Side-chain changes in a minibinder against an actinomycete mobilisation domain protein

The target was a bacterial mobilisation domain-containing protein from Actinomycetes, or possibly one domain of it: MTNPEPRRARPVRKLISFSDSEWATVERRMSLAEASSFDEFARRTILDGEVKVRKIAFDPAPLGAELARIGNNINQIARQANTENVATLDEVKYTRQLVREIQALIEQAAKAAE

The starting design was a minibinder of 92 residues: MSVKEEVIEKFKKLDEEVENAEIEDTPFSIFVQKLISDMLKLLVQMVKYGIPSKFVFQIGEALSYVLPIFGFEEILKKFKKVEEEFEKEEKQ

Structure prediction before any mutation:
Amino acid sequence: MTNPEPRRARPVRKLISFSDSEWATVERRMSLAEASSFDEFARRTILDGEVKVRKIAFDPAPLGAELARIGNNINQIARQANTENVATLDEVKYTRQLVREIQALIEQAAKAAE
Amino acid sequence: MSVKEEVIEKFKKLDEEVENAEIEDTPFSIFVQKLISDMLKLLVQMVKYGIPSKFVFQIGEALSYVLPIFGFEEILKKFKKVEEEFEKEEKQ
């Protein structure tokens, strides 16, 4: 009926909510870490994690994809120049467009963080 | 001045060197010069806004392929020195 009043080793409690997609990511990370409880996983991750200065929240997946395309285009331009073939002007202009798109993505993210 | 601010200023100075360099007066050479300048400006932006350093090094690798082809070997040498300074700070 009445339980002994428990002494709380961790008396500070905070509630956190996740979207379905955020929770799916959490579950995947817990599985990789072989974690058996969210409480312990979250506590270890937060306490052991680095505190980063928030400058911009930036999704790395689009950046990585565009950087890979830029790298491939640069390699092709260099290969063509090295074999006495000249890369087409269109390939150079397209690569400039990709660089400018990344610049715009970074600028947009910087504005959202203000 | 922080190492981050010094890296930014050094990349900006390299961009000025690229923009002011004498190059072949062909559309191809002019647009490659502009491409290299755009990539240096992107590096400034990435360092300024704290973009993860692995992306900075990816752009640096691409520059390493294109700079020597277009006669910018001295600029590449300076660029690699700045890149090493940035990498050393990130590993502390």
């Amino acid at each position: 009926m009445t339980n002994p009043e428990p002494r709380r080793a961790r008396p500070v409690r905070k509630l956190i909510s996740f979207s379905d997609s955020e929770w799916a990511t959490v579950e995947r990370r817990m599985s990789l870490a072989e974690a058996s409880s969210f409480d312990e996983f979250a506590r270890r991750t937060i306490l052991d994690g680095e505190v980063k200065v928030r400058k911009i929240a930036f999704d790395p997946a689009p950046l990585g994809a565009e950087l890979a395309r830029i790298g491939n285009n640069i390699n092709q331009i260099a290969r063509q120049a090295n074999t006495e073939n000249v890369a087409t002007l269109d390939e150079v202009k397209y690569t400039r467009q990709l660089v400018r798109e990344i610049q715009a993505l970074i600028e947009q993210a910087a504005k959202a963080a203000e | 001045m922080s190492v981050k601010e010094e890296v930014i200023e050094k990349f900006k100075k390299l961009d000025e060197e690229v923009e002011n360099a004498e190059i072949e007066d062909t559309p191809f050479s002019i647009f490659v010069q502009k491409l290299i300048s755009d990539m240096l400006k992107l590096l400034v932006q990435m360092v300024k806004y704290g973009i993860p350093s692995k992306f900075v090094f990816q752009i640096g690798e691409a520059l390493s392929y294109v700079l020597p082809i277009f006669g910018f070997e001295e600029i590449l040498k300076k660029f690699k020195k700045v890149e090493e300074e940035f990498e050393k700070e990130e590993k502390q």

The site lay mainly along two helical stretches of the target. The binder's second helix followed the one carrying L89, V92, V99 and I106, a hydrophobic strip bordered by R96 and R100. Its third helix covered the other, roughly from target L63 to N82. All structures and effects on binding described here were computed, not measured. Each variant carried one change to the binder and was compared with the parent, the best design up to that point.

F28→E, in the second helix, is expected to help. The phenylalanine had rested on target A87 and V92, whereas the glutamate lay against V86 and L89. Binder F70 also gained contact with target I77 and A87, while binder I69 left target N82, so the benefit may have come partly from repacking nearby. This variant became the parent.

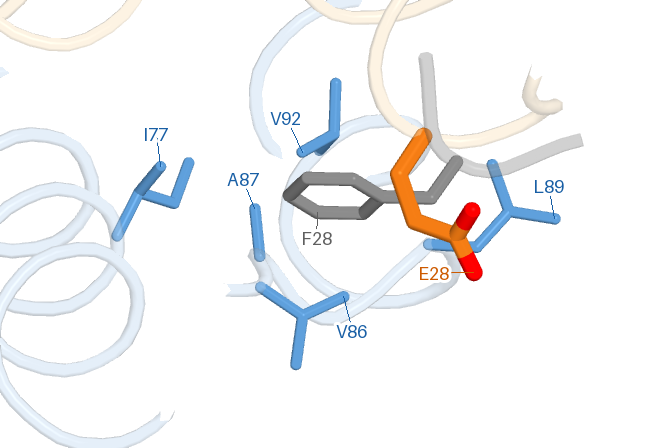
F28→E near target I77, V86, A87, L89 and V92, with the old side chain gray, the new one orange and target residues blue. Here and below, any dashes link polar atoms that lie close in one sampled model; the text goes by what most predictions agree on, which may be fewer bonds.

V66→E, in the third helix, is expected to hurt badly. The valine had only grazed target I74, and with glutamate the complex could not be modelled reliably. Burying a charge beside that hydrophobic residue was probably costly. Valine was kept.

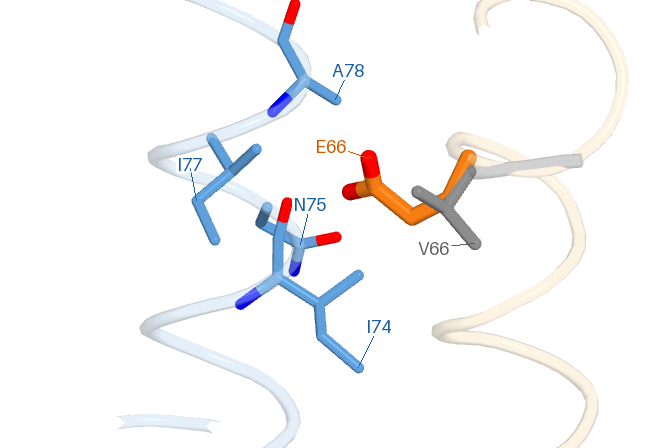
V66→E with target I74, N75, I77 and A78.

For F55→I, earlier in the same helix, the expected harm is large. The ring had spread across target P60, L63, G64 and L67, but the variant had no dependable binding arrangement and was dropped. A smaller, β-branched side chain may have been unable to replace a flat ring over the surface left open by glycine.

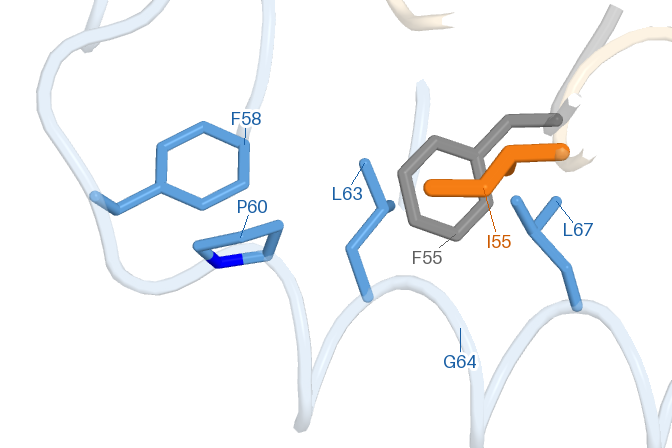
F55→I beside target F58, P60, L63, G64 and L67.

D38→L, in the second helix, is expected to hurt severely. The aspartate had formed salt bridges with target R96 and R100. Leucine may have fitted poorly among these charged groups, but without a trustworthy model, the effect of adding it could not be separated from that of removing the acid. The parent stood.

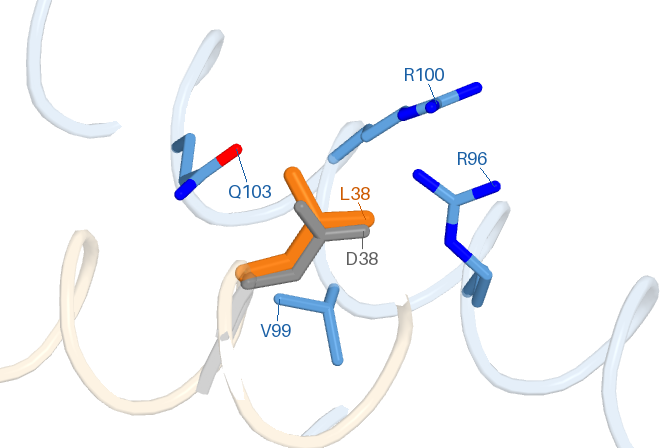
D38→L, superimposed on the parent's pose, with target R96, V99, R100 and Q103.

Two turns earlier, F31→E is expected to help. Glutamate preserved the ring's packing against target L89, V92 and K93 and also reached R96, forming a salt bridge. Its methylene groups apparently supplied enough nonpolar contact while its charge suited the basic surroundings. The change was carried forward with F28→E.

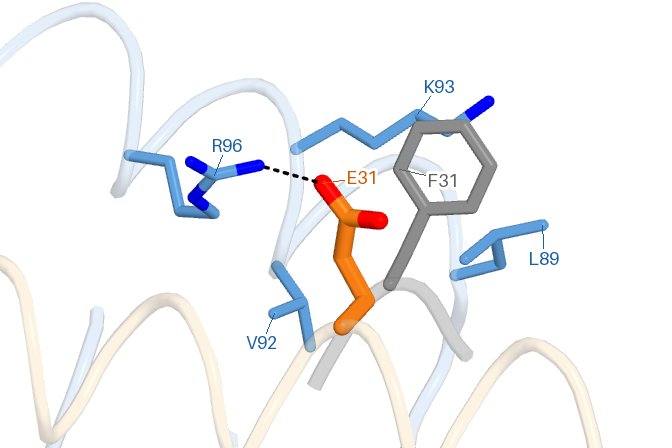
F31→E among target L89, V92, K93 and R96.

K34→W, in the second helix, is expected to make little difference. The lysine had lain against target R96, bringing positive charges close together. Tryptophan kept the contact without the charge, which suggested that the repulsion had cost little. It was not adopted.

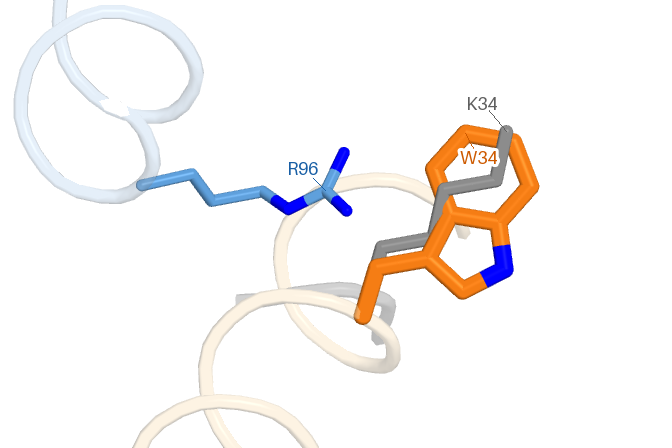
K34→W next to target R96.

Reversing that charge with K34→D is expected neither to help nor to hurt. Aspartate turned the like-charge pairing with target R96 into a salt bridge, and binder Y49 and I51 gained contacts with target I56. Binder E31 and D38 already paired with that arginine, so another acid may have been redundant. Lysine stayed.

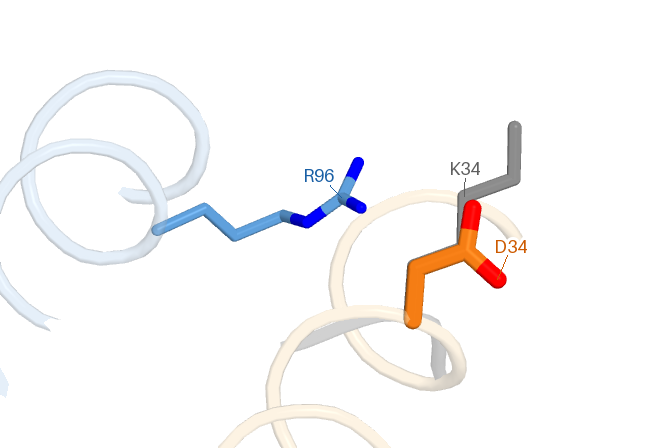
K34→D next to target R96.

In the third helix, I59→F is expected to leave binding much as it was. Phenylalanine retained the contact with target L67 and extended to I70 and V99, but packing was lost between binder M46 and target L67, and between binder Q45 and target Q103. Gains and losses may have cancelled, and the parent was retained.

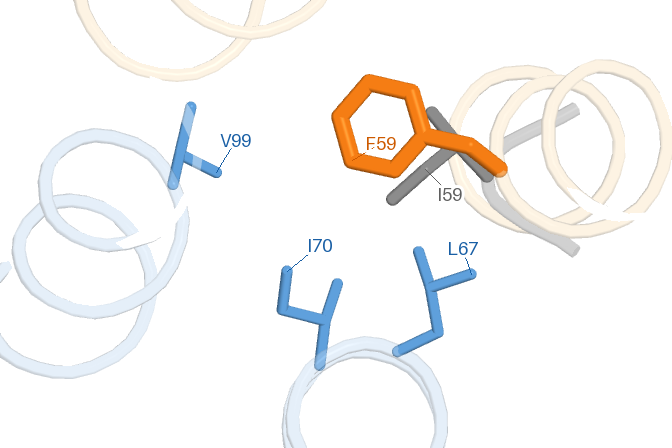
I59→F with target L67, I70 and V99.

V66→F is expected to help greatly. Where valine had touched target I74, the ring reached I77, A78 and T95, spanning both helical stretches, and the binder shifted. Binder F55 gained target A68, and binder Q58 met target G71 and hydrogen-bonded to N72, while some packing on target L63 and L67 was lost. The larger side chain plausibly filled space that valine had left empty. This variant became the parent.

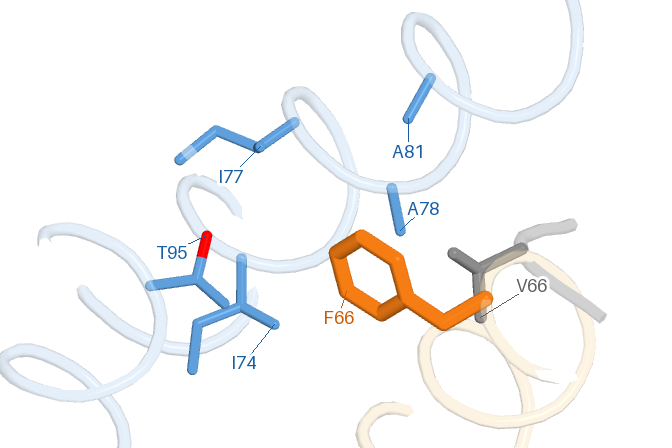
V66→F among target I74, I77, A78, A81 and T95.

From Q58→H, in the third helix, no appreciable effect is expected. Like glutamine, histidine touched target G71 and made a hydrogen bond to N72 and a backbone hydrogen bond with N75. It also packed against N75, while binder I69 lost target N85. This seemingly even exchange was not kept.

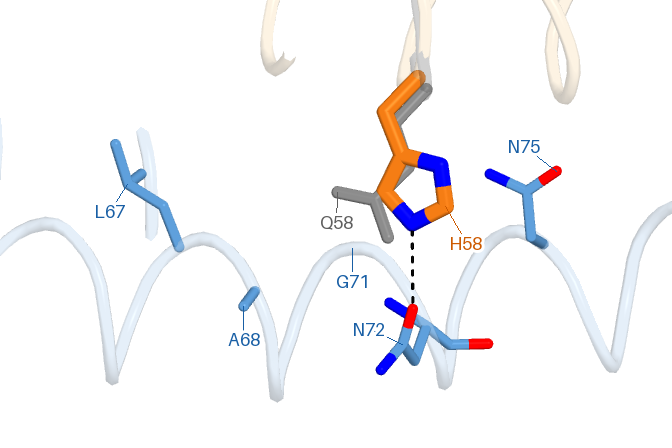
Q58→H facing target G71, N72 and N75.

F66→I is expected to hurt. Isoleucine touched target I74, as valine had, in place of I77, A78 and T95. Binder F55 lost target A68, and binder Q58 lost target G71 and N72, partly undoing the earlier rearrangement. Hydrophobicity alone seemed insufficient without the ring's reach, and phenylalanine remained.

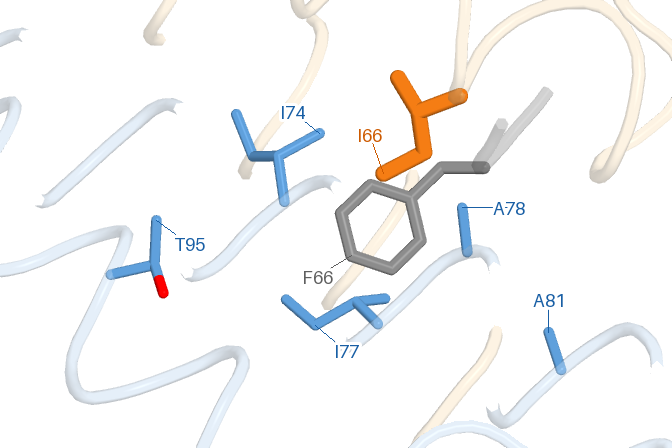
F66→I among target I74, I77, A78, A81 and T95.

D38→A is expected to be roughly neutral. Alanine gave up the salt bridges to target R96 and R100 but packed against R96 and kept the backbone hydrogen bond with Q103. A new salt bridge from binder E61 to target R79 may have compensated. Lost charge alone thus seemed a poor explanation for the leucine result, although the parent had since changed. Aspartate was retained.

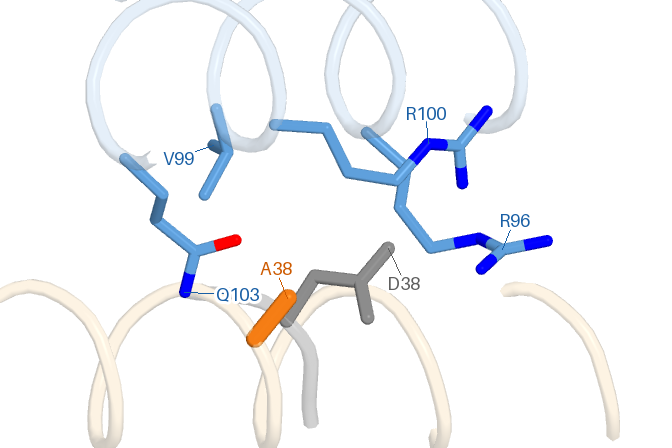
D38→A with target R96, V99, R100 and Q103.

With Q58→L, binding is expected to stay about level. Leucine lost the hydrogen bond to target N72 but lay against G71, N72 and N75, and binder Y49 and P52 gained target I56 and F58, respectively. The side-chain hydrogen bond appeared replaceable, and the parent was unchanged.

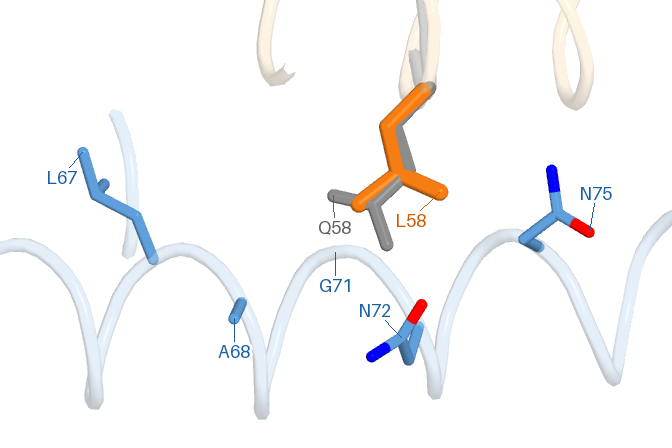
Q58→L facing target G71, N72 and N75.

F55→Y is expected to bring neither help nor harm. Tyrosine covered target G64, L67 and A68 just as phenylalanine had, although binder I69 lost target N85. Set beside the isoleucine variant, this suggested that the aromatic ring mattered and the hydroxyl was merely tolerated. The change was set aside.

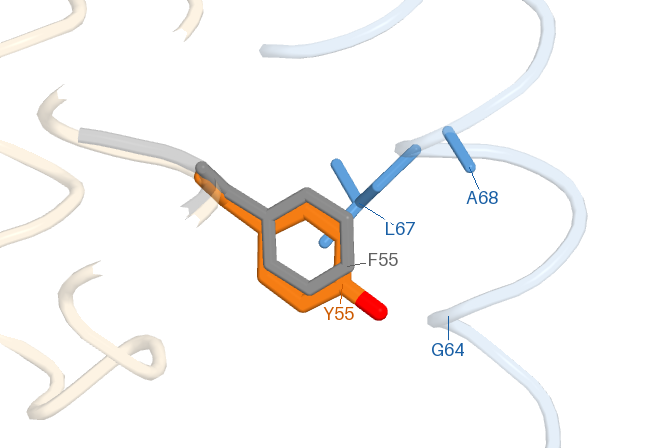
F55→Y beside target G64, L67 and A68.

S53→A, near the start of the third helix, is expected to have little effect. Neither side chain made lasting contact with the target, which probably explained the result. Serine stayed.

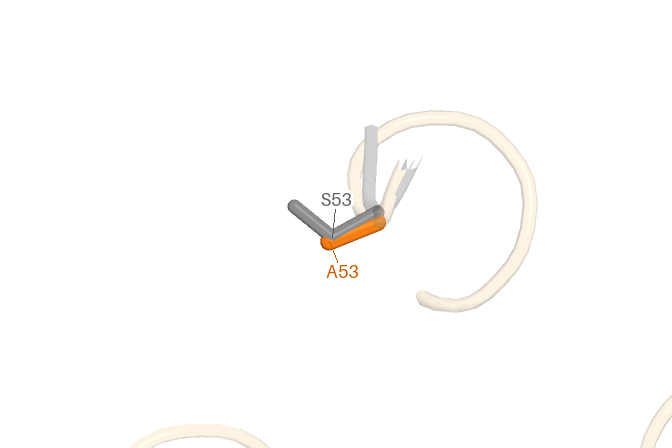
S53→A, with no target residue near enough to be drawn.

For Q58→S, the expected binding is about that of the parent. The shorter serine no longer reached target G71 or N72, but added a hydrogen bond to N75 alongside the backbone one. Position 58 seemed to accept quite different side chains, and glutamine was left in place.

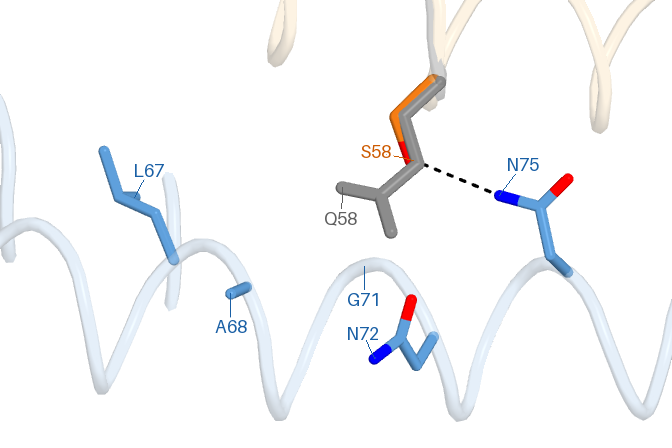
Q58→S facing target G71, N72 and N75.

D38→S is expected to change little. Serine touched target R96 but lost the salt bridges and the backbone hydrogen bond with Q103, and binder E31 ceased to pack against target V92 and R96. The contacts did not explain why these losses were tolerated. The variant was not carried forward.

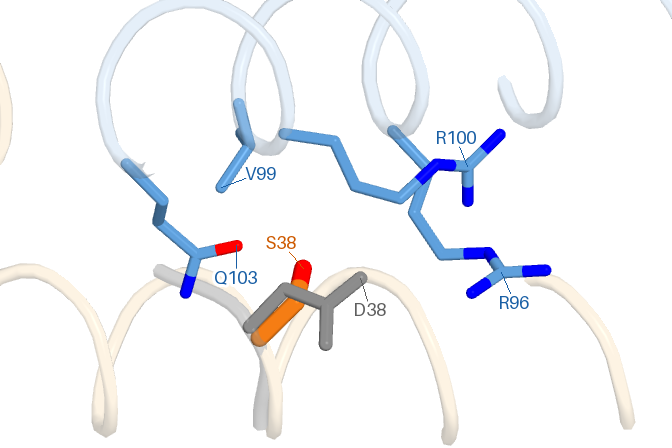
D38→S with target R96, V99, R100 and Q103.

The best design overall, predicted to bind far better than the start, was F28→E/F31→E/V66→F: MSVKEEVIEKFKKLDEEVENAEIEDTPESIEVQKLISDMLKLLVQMVKYGIPSKFVFQIGEALSYFLPIFGFEEILKKFKKVEEEFEKEEKQ

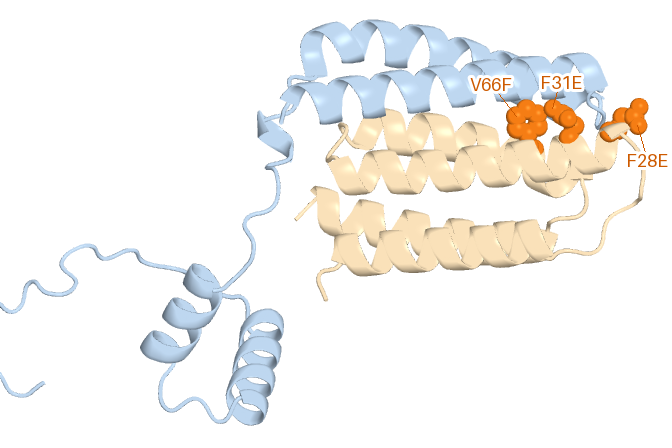
The whole final complex, with the target pale blue, the binder pale orange and the side chains that differ from the start as orange spheres.

Taken together, the predictions favored a hydrophobic interface with aromatic anchors in the binder's third helix: phenylalanine at 66 reaching target I77, A78 and T95, and phenylalanine or tyrosine at 55 over target G64, L67 and A68. Binder L35, L42 and Y49 covered the target strip from V92 to A110, and binder Y65 and I69 packed around target N82, although none of these was varied. Near target L89, glutamate was preferred to phenylalanine at binder positions 28 and 31, the latter pairing with target R96.

Binder positions 34 and 58 accepted varied chemistry without gain, and position 38 accepted aspartate or, in the later parent, a small neutral residue. Neither an extra salt bridge at 34 nor a larger side chain at 59 improved predicted binding. The predictions disfavored isoleucine in place of either aromatic anchor, glutamate at 66 and leucine at 38.